User: The target is a bacterial DUF2203 domain-containing protein.

Target sequence: MLFEKYFTPAEAVKTLLLVKQIVRDILNSASELRLLKIGEQKDILDNPVIADHLQKINDYVEEIKELGCFYKDWNFEIGLVDFPSIINEEEVMLCWKSDETEIKYYHYYKDGFAGRKPIPEKYFVEEIVA

Starting antibody Fv, numbered sequentially along each chain: VH: QVQLQQPGTDLVKPGASVKLSCKASGYTFKLFAIHWVKQRPGQGLEWIGNINPYDGDTNQNEKFKNKATLTVDKSSSTAYMHLSSLTSEDSAVYYCAIINIILDYWGQGTTLTVSS VL: DIVMTQSQKFMSTSVGDRVSVTCKASQNIKNKLAWYQQKPGQSPKALIYSASNRFSGVPDRFTGSGSGTDFTLTISDVQSEDLTEYFCEQSYDTSLTFGGGTKLEIK

Structure prediction before any mutation:
Amino acid sequence: MLFEKYFTPAEAVKTLLLVKQIVRDILNSASELRLLKIGEQKDILDNPVIADHLQKINDYVEEIKELGCFYKDWNFEIGLVDFPSIINEEEVMLCWKSDETEIKYYHYYKDGFAGRKPIPEKYFVEEIVA
Amino acid sequence: QVQLQQPGTDLVKPGASVKLSCKASGYTFKLFAIHWVKQRPGQGLEWIGNINPYDGDTNQNEKFKNKATLTVDKSSSTAYMHLSSLTSEDSAVYYCAIINIILDYWGQGTTLTVSS
Amino acid sequence: DIVMTQSQKFMSTSVGDRVSVTCKASQNIKNKLAWYQQKPGQSPKALIYSASNRFSGVPDRFTGSGSGTDFTLTISDVQSEDLTEYFCEQSYDTSLTFGGGTKLEIK
């Protein structure tokens, strides 16, 4: 599995400040779509207000991708982001959920969110990683 | 309006493979995951997995990891589920669905019969 | 996997009654619980999301409650069309799971 960018835990913590803002914007647009009751709409594609919010979500997900991260919550309910990383010489995903104040967990790609493990504290020290 | 079009029935022999289709229309295909759900006659609902059309990423029930393969064709807004090595245990209705708090919509299901 | 248990497979009720269908999660799923209705020969229809919020077009007689591990779907003033099957479903994990279902039958 090959990614263009890999984060140390310290780099992910720095990037998380921007990621939190983007995820909040995604979830706010999703909340607006829920208030518009789009499940009742016959012409979802022709409604300019609905189209605007869907476009915003698309653009914000692209911003996450441009940072080298992957948005994983396609229910648009919680907000879940993976950061490609290397722990113990193995490729992993650092995993953050929007109700968590910081990045604390990683998982192997095949194990997904359910397979999350705590990141050992030693990996957060920037000077050791450099 | 939202539609998830599935063929009504499919009949196959044991040991064969089948590719079930789910044609989506009436919404923004790439922003909503397509879920697949199995229901045997008189039984409950069993989640097989989902695929996100945005990037092709999947989540799958471990029980179905070696049975089902999920794909999408973005140009035709169609999701597919390939089922391999079919047995009578695979005879069921298979639904494709959008399962999302913004939009929740289910196809009519394909009745798959695996008959010797 | 998060196991969703609906302990009652069948429940008897009468039109006009109040009935409660229960669902228990094997771990804390916060409020990430949905309820579905399925009539014979039809696709499931979503009733409740996030434990207590009705989807658009769902009658007020359907009320969801609970959080954590214990959840309830309450149907007040049961109608004849409500005498069908109900499933809970968790979306807390990226792998979804359904409860085994509860069929409401006429007394």
């Amino acid at each position: 599995m090959l990614f263009e960018k890999y984060f140390t835990p310290a780099e992910a913590v720095k990037t998380l400040l921007l990621v939190k803002q983007i995820v909040r914007d995604i979830l706010n647009s999703a909340s607006e779509l829920r208030l518009l009751k789009i499940g009742e709409q016959k012409d979802i594609l022709d409604n300019p207000v609905i189209a605007d919010h869907l476009q915003k979500i698309n653009d914000y997900v692209e911003e996450i991708k441009e940072l080298g991260c992957f948005y994983k919550d396609w229910n648009f309910e919680i907000g879940l982001v993976d950061f490609p990383s290397i722990i113990n010489e193995e490729e992993v995903m650092l995993c953050w959920k929007s109700d968590e104040t910081e990045i604390k967990y990683y998982h192997y790609y095949k194990d997904g969110f359910a397979g999350r493990k705590p990141i050992p504290e030693k990996y957060f020290v920037e000077e050791i990683v450099a | 309006q939202v539609q998830l079009q599935q063929p009504g029935t499919d009949l196959v022999k044991p040991g064969a493979s089948v590719k079930l289709s789910c044609k989506a229309s009436g919404y923004t295909f790439k922003l909503f995951a397509i879920h697949w759900v199995k229901q045997r006659p008189g039984q409950g609902l069993e989640w097989i997995g989902n695929i996100n059309p945005y990037d092709g990423d999947t989540n799958q029930n471990e029980k179905f990891k070696n049975k089902a393969t999920l794909t999408v064709d973005k140009s035709s807004s169609t999701a597919y589920m390939h089922l391999s090595s079919l047995t009578s245990e695979d005879s069921a209705v298979y639904y494709c669905a959008i399962i999302n708090i913004i939009l929740d919509y289910w196809g009519q299901g394909t009745t798959l019969t695996v008959s010797s | 996997d998060i196991v969703m248990t609906q302990s009652q497979k069948f429940m008897s009720t009468s039109v006009g009654d109040r009935v409660s269908v229960t669902c228990k999660a094997s771990q804390n799923i916060k409020n990430k619980l949905a309820w579905y209705q399925q009539k014979p020969g039809q696709s499931p229809k979503a009733l409740i999301y996030s434990a207590s919020n009705r989807f658009s077009g769902v009658p007020d007689r359907f009320t969801g409650s609970g959080s954590g591990t214990d959840f309830t779907l309450t149907i007040s003033d049961v109608q004849s069309e409500d005498l069908t099957e109900y499933f809970c479903e968790q979306s807390y994990d990226t792998s979804l799971t359904f409860g085994g279902g509860t069929k409401l039958e006429i007394k």

All structures here are computed rather than measured, as is every verdict on whether a change helps binding.

What does heavy-chain Y54L do? The tyrosine rests against target V61, E62 and W74 and hydrogen-bonds to E62.

Advisor: Predicted binding is essentially unchanged, so the starting design remains the parent. Leucine only grazes target N58, V61 and E62, but heavy-chain A33 and N50 now meet W74, which may compensate.

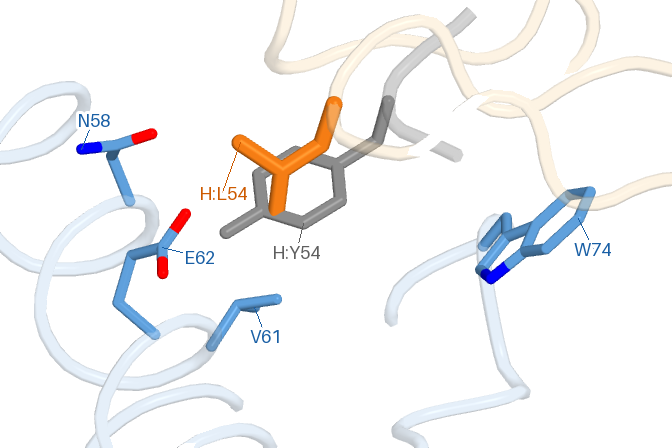
Heavy-chain Y54L beside target N58, V61, E62 and W74, with the old side chain gray, the new one orange and target residues blue. These views use one predicted model apiece and draw its polar contacts as dashes; the discussion ignores those that don't recur across predictions.

User: What about heavy-chain N100H? This CDR-H3 asparagine hydrogen-bonds to the backbone of target W74 and lies against N75.

Advisor: Predicted binding is sharply reduced. Histidine keeps the hydrogen bond and touches target W74, N75 and F76, but heavy-chain I101 loses target E77, and I102 loses A30 and F76. The ring may crowd its neighbors out of position.

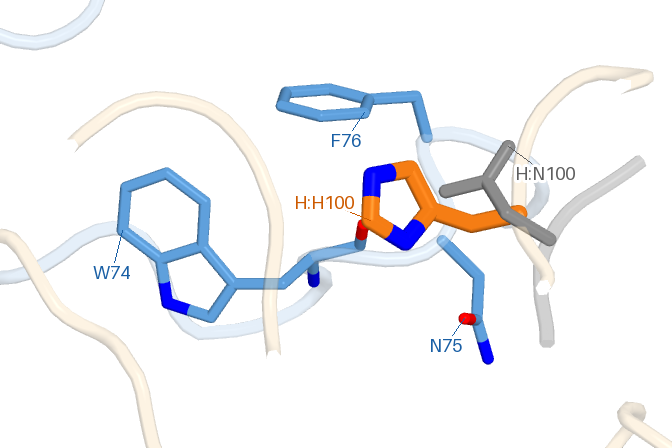
Heavy-chain N100H with target W74, N75 and F76.

User: Heavy-chain Y27 just brushes target L45. How does Y27R fare?

Advisor: It scores below the parent. Arginine makes fuller contact with L45, but heavy-chain Q1, K30 and N100 lose hydrogen bonds to the target. The tyrosine may help hold CDR-H1 in shape.

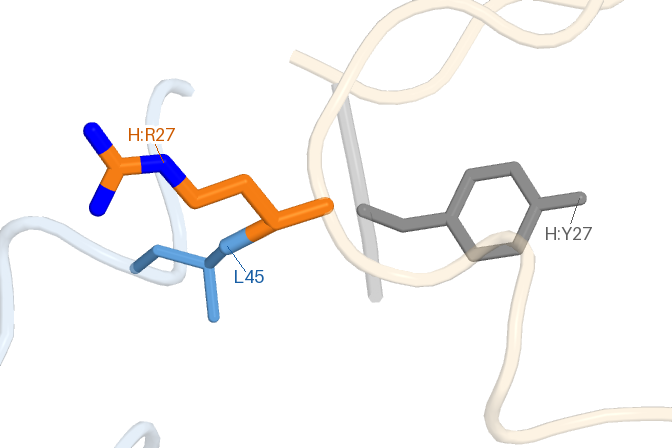
Heavy-chain Y27R near target L45, with the old binder overlaid on the new pose.

User: And heavy-chain N100F, replacing the asparagine that bonds to target W74's backbone?

Advisor: That is predicted to weaken binding. Phenylalanine reaches target L54 and F76 but cannot make the hydrogen bond, and the antibody shifts on the target. Both rings tried here do worse, suggesting that the site suits a compact polar residue.

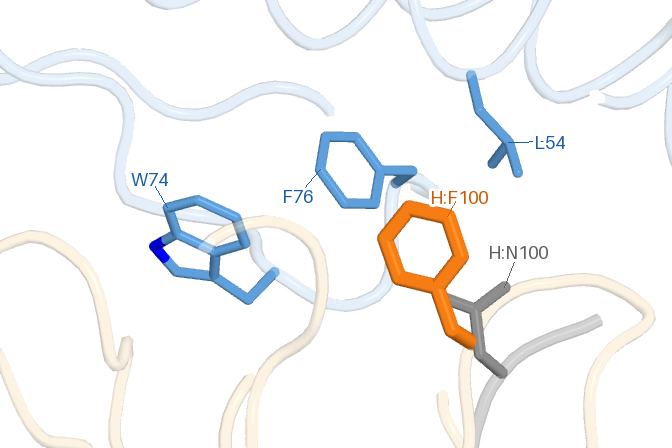
Heavy-chain N100F with target L54, W74 and F76, the old binder overlaid on the new pose.

User: What happens with heavy-chain Y54V, where tyrosine contacts target V61, E62 and W74?

Advisor: The change is predicted to be harmful. Valine merely skims target E62 and K65, and heavy-chain K30 and N100 lose their hydrogen bonds. It is probably too short to cover this patch, where leucine suffices.

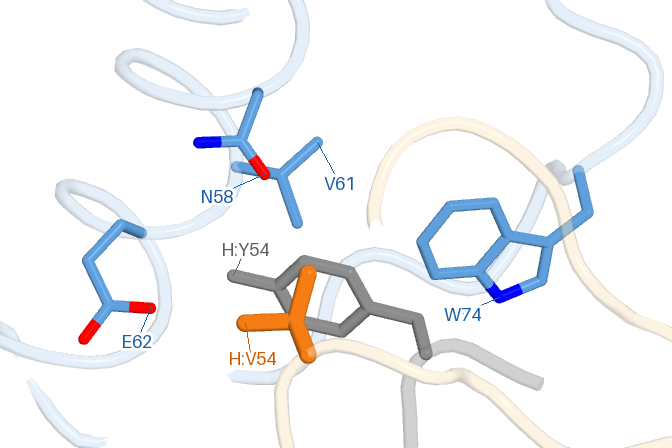
Heavy-chain Y54V with target N58, V61, E62 and W74.

User: How about heavy-chain Y27H, at the tyrosine that grazes target L45?

Advisor: It is predicted to destabilize the complex greatly. Histidine sits against L45, but the heavy-chain K30 and N100 hydrogen bonds disappear, as with arginine. This again suggests a structural role for the tyrosine.

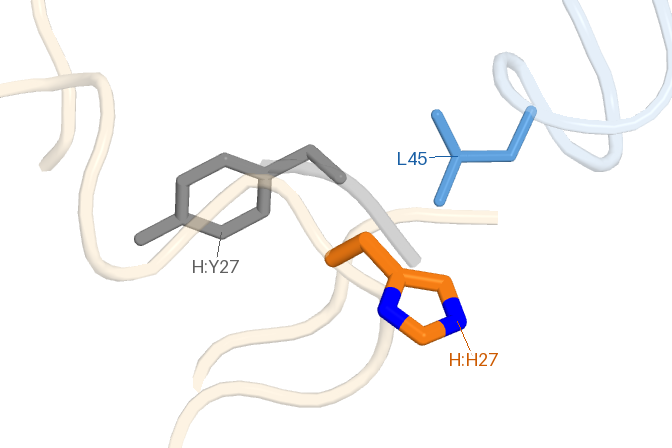
Heavy-chain Y27H near target L45, with the old binder overlaid on the new pose.

User: Light-chain S50 hydrogen-bonds to target E77. What does S50A do?

Advisor: It is predicted to be harmless, though no improvement, so the parent stays. Alanine has no hydroxyl and hardly contacts E77. The bond seems dispensable, perhaps because light-chain K32 still pairs with that glutamate.

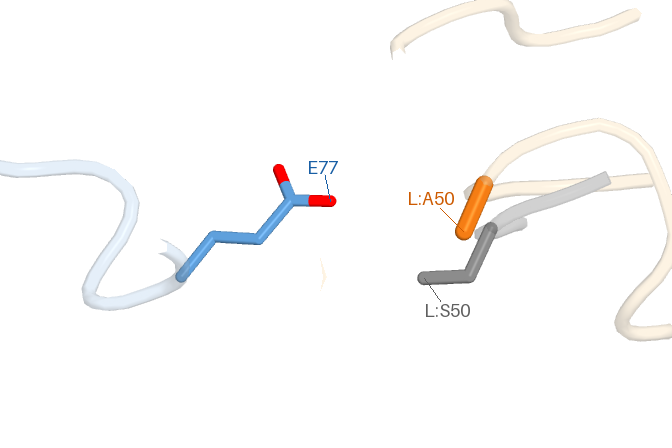
Light-chain S50A beside target E77.

User: And heavy-chain F32G? The phenylalanine leans on target L54.

Advisor: Predicted binding is reduced. Glycine makes only faint contact with target W74 and F76, and heavy-chain Q1 and K30 lose hydrogen bonds. Removing the ring likely leaves a hydrophobic gap and loosens the loop.

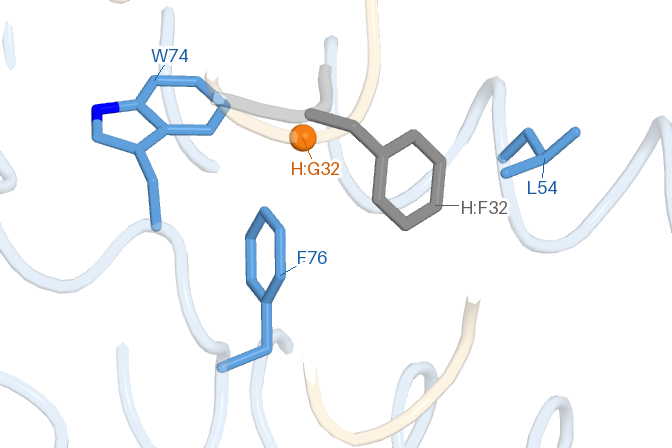
Heavy-chain F32G with target L54, W74 and F76.

User: Light-chain K32 touches target E77 and I78 and forms a salt bridge with E77. What about K32R?

Advisor: The variant scores level with the parent and is not carried forward. Arginine loses the I78 contact but keeps the salt bridge, so either positive side chain appears to serve.

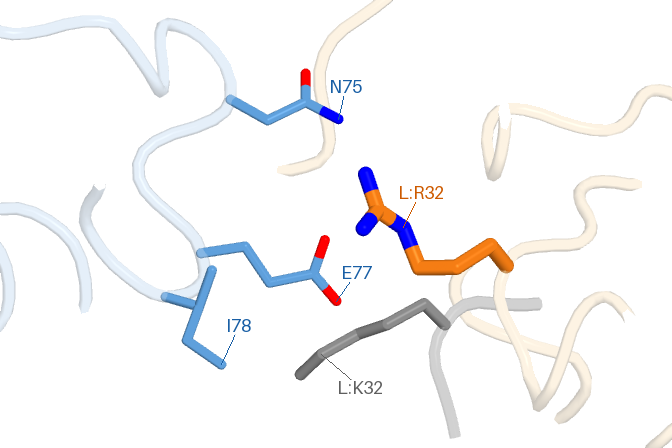
Light-chain K32R with target N75, E77 and I78.

User: How does heavy-chain Y54F do, given the tyrosine's hydrogen bond to target E62?

Advisor: Predicted binding stays about the same, and the tyrosine is retained. Phenylalanine gives up that bond but still covers target V61, E62 and W74. Hydrophobic bulk seems to matter more than the hydroxyl.

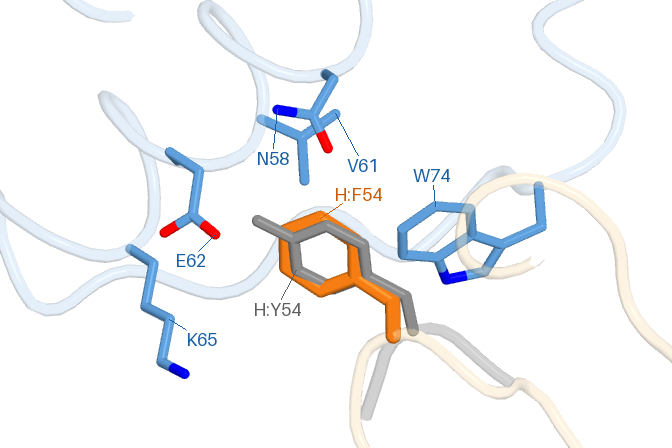
Heavy-chain Y54F with target N58, V61, E62, K65 and W74.

User: Light-chain Y92 lightly touches target K97 and F113. What comes of Y92E?

Advisor: The change is predicted to be neutral and is not kept. Glutamate finds no lasting partner, not even K97. Light-chain K30 loses both a salt bridge to target D99 and an unfavorable approach to K97, effects that may cancel.

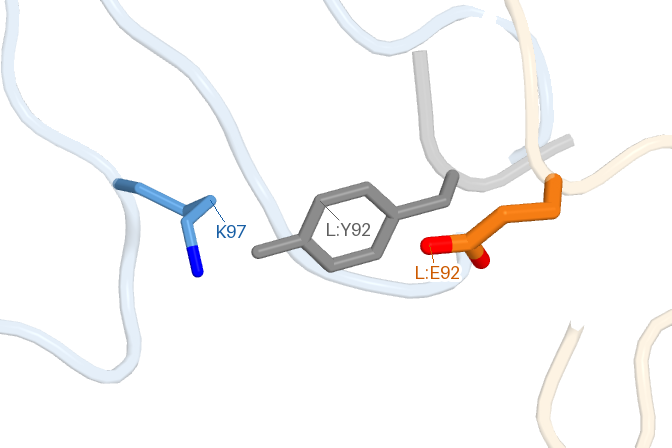
Light-chain Y92E near target K97.

User: What about heavy-chain L103V? The leucine only skims target G39.

Advisor: It scores below the parent. Valine gains contact with target I38, but heavy-chain N100 loses its bond to the W74 backbone. Branching close to the backbone may distort CDR-H3.

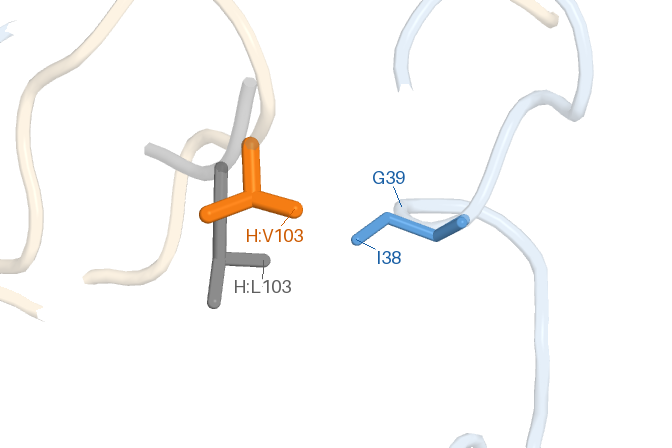
Heavy-chain L103V with target I38 and G39.

User: Heavy-chain I101 lies against target R34 and E77. What does I101T do?

Advisor: It is predicted to strengthen binding, and this variant becomes the parent. Threonine hydrogen-bonds to R34, and a small polar group probably suits these charged neighbors better than isoleucine does. Elsewhere, heavy-chain K30 gains a salt bridge to target E62, Q1 bonds to target D43 and V2 meets target I44, while light-chain K30 loses its contacts with target K97 and D99.

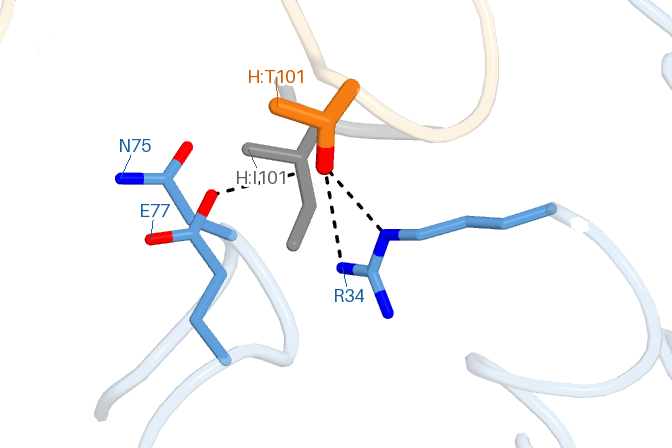
Heavy-chain I101T with target R34, N75 and E77.

User: And heavy-chain Y54N? In this parent, the tyrosine touches target V61 and W74 and bonds to E62.

Advisor: Predicted binding is reduced. Asparagine keeps only the W74 contact. Taken with the leucine, valine and phenylalanine variants, this suggests that the position needs a fairly large hydrophobic side chain.

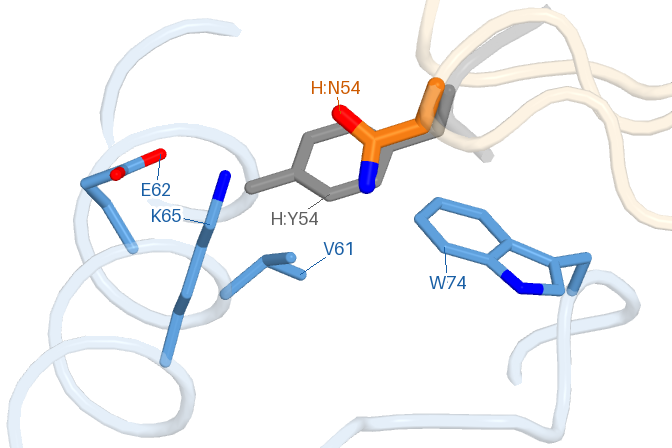
Heavy-chain Y54N with target V61, E62, K65 and W74.

User: Heavy-chain L103 now rests on target G39. How does L103Y fare?

Advisor: It scores far below the parent. Tyrosine contacts target I38 and G39 and hydrogen-bonds to the Q41 backbone, so the contacts do not explain the drop. Since valine also does worse, leucine's shape may matter to the loop itself.

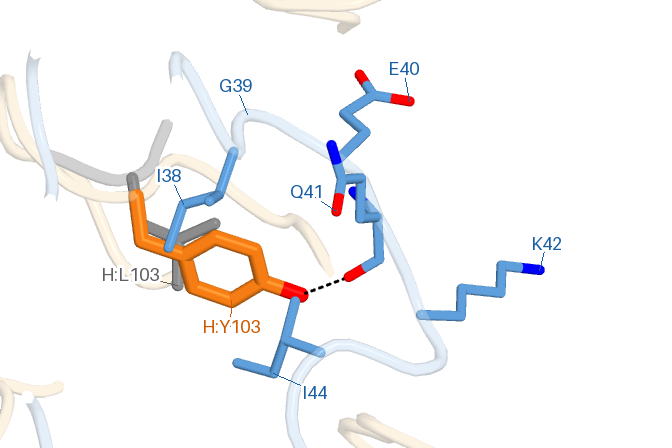
Heavy-chain L103Y with target I38, G39, E40, Q41, K42 and I44.

User: What about heavy-chain G26F? The glycine sits at the edge of target I44 and L45.

Advisor: It is predicted to be very harmful. Phenylalanine makes no stable target contact, heavy-chain Q1 loses its bond to target K42, and K30 loses its links to target N58 and E62. The loop may need a backbone shape that glycine adopts most easily.

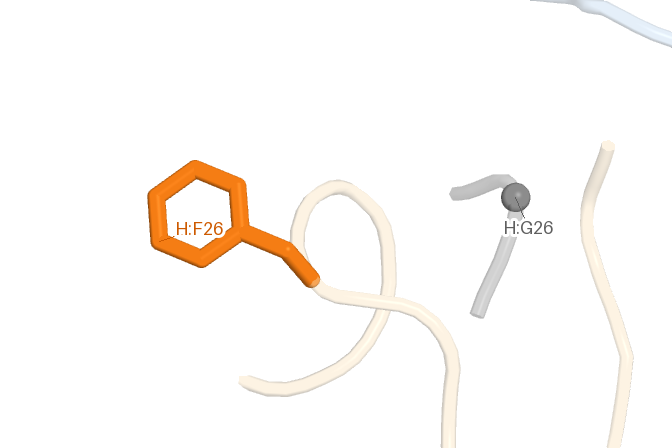
Heavy-chain G26F, with the old binder overlaid on the new pose and no target residue close enough to draw.

User: Heavy-chain N52 lies against target W74. What does N52Q do?

Advisor: Predicted binding is improved, and the variant becomes the parent. Glutamine touches the same tryptophan. Its extra length may fit the ring better, though the contacts show no clear cause.

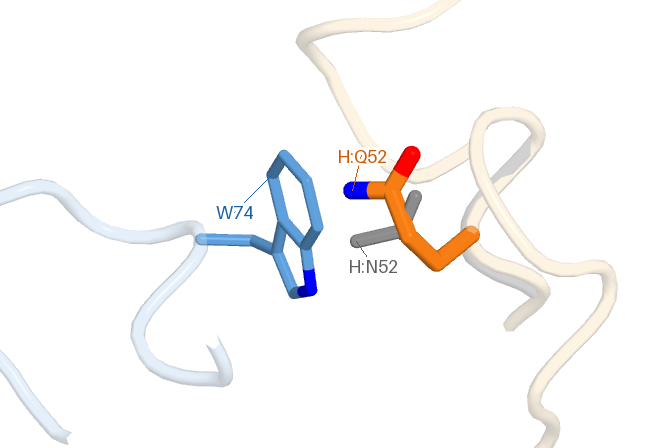
Heavy-chain N52Q beside target W74.

User: Which design is best overall, and what does this target want from a binder?

Advisor: The best carries heavy-chain I101T and N52Q. It scores far above the starting design, and its interface is predicted with confidence.

Its sequence: VH: QVQLQQPGTDLVKPGASVKLSCKASGYTFKLFAIHWVKQRPGQGLEWIGNIQPYDGDTNQNEKFKNKATLTVDKSSSTAYMHLSSLTSEDSAVYYCAIINTILDYWGQGTTLTVSS VL: DIVMTQSQKFMSTSVGDRVSVTCKASQNIKNKLAWYQQKPGQSPKALIYSASNRFSGVPDRFTGSGSGTDFTLTISDVQSEDLTEYFCEQSYDTSLTFGGGTKLEIK

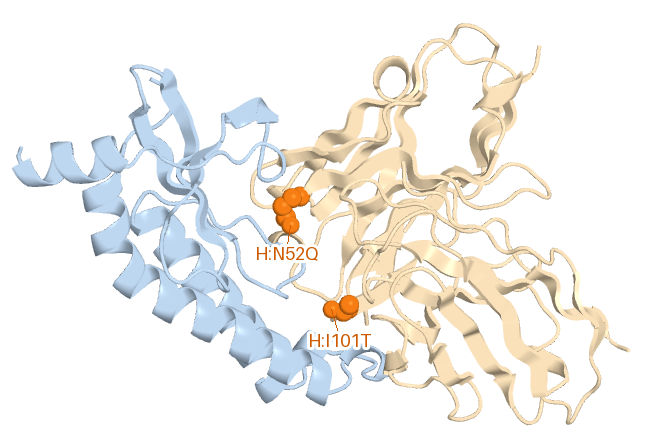
The whole final complex, with the target pale blue, the binder pale orange and the side chains that differ from the start as orange spheres.

The predictions favor an interface carried mainly by the heavy chain. Around target W74, they prefer glutamine at heavy-chain 52, asparagine at 100 to bond with the target backbone, and a large hydrophobic residue at 54, where tyrosine also covers target V61 and E62. Heavy-chain F32 suits target L54, and a small polar threonine at 101 suits target R34. Heavy-chain I102 fills a largely hydrophobic patch of target A30, L33, I38 and F76, though no variant tests it.

Opposite charges pair up around this core: heavy-chain K30 with target E62, heavy-chain D55 and D57 with target K72, and lysine or arginine at light-chain 32 with target E77. Light-chain positions 50 and 92 tolerate the changes tried.

The predictions argue against rings at heavy-chain 100, short side chains at 54, and removing the ring at 32. They also favor keeping heavy-chain G26, Y27 and L103, which touch little of the target but probably position the loops that bind it.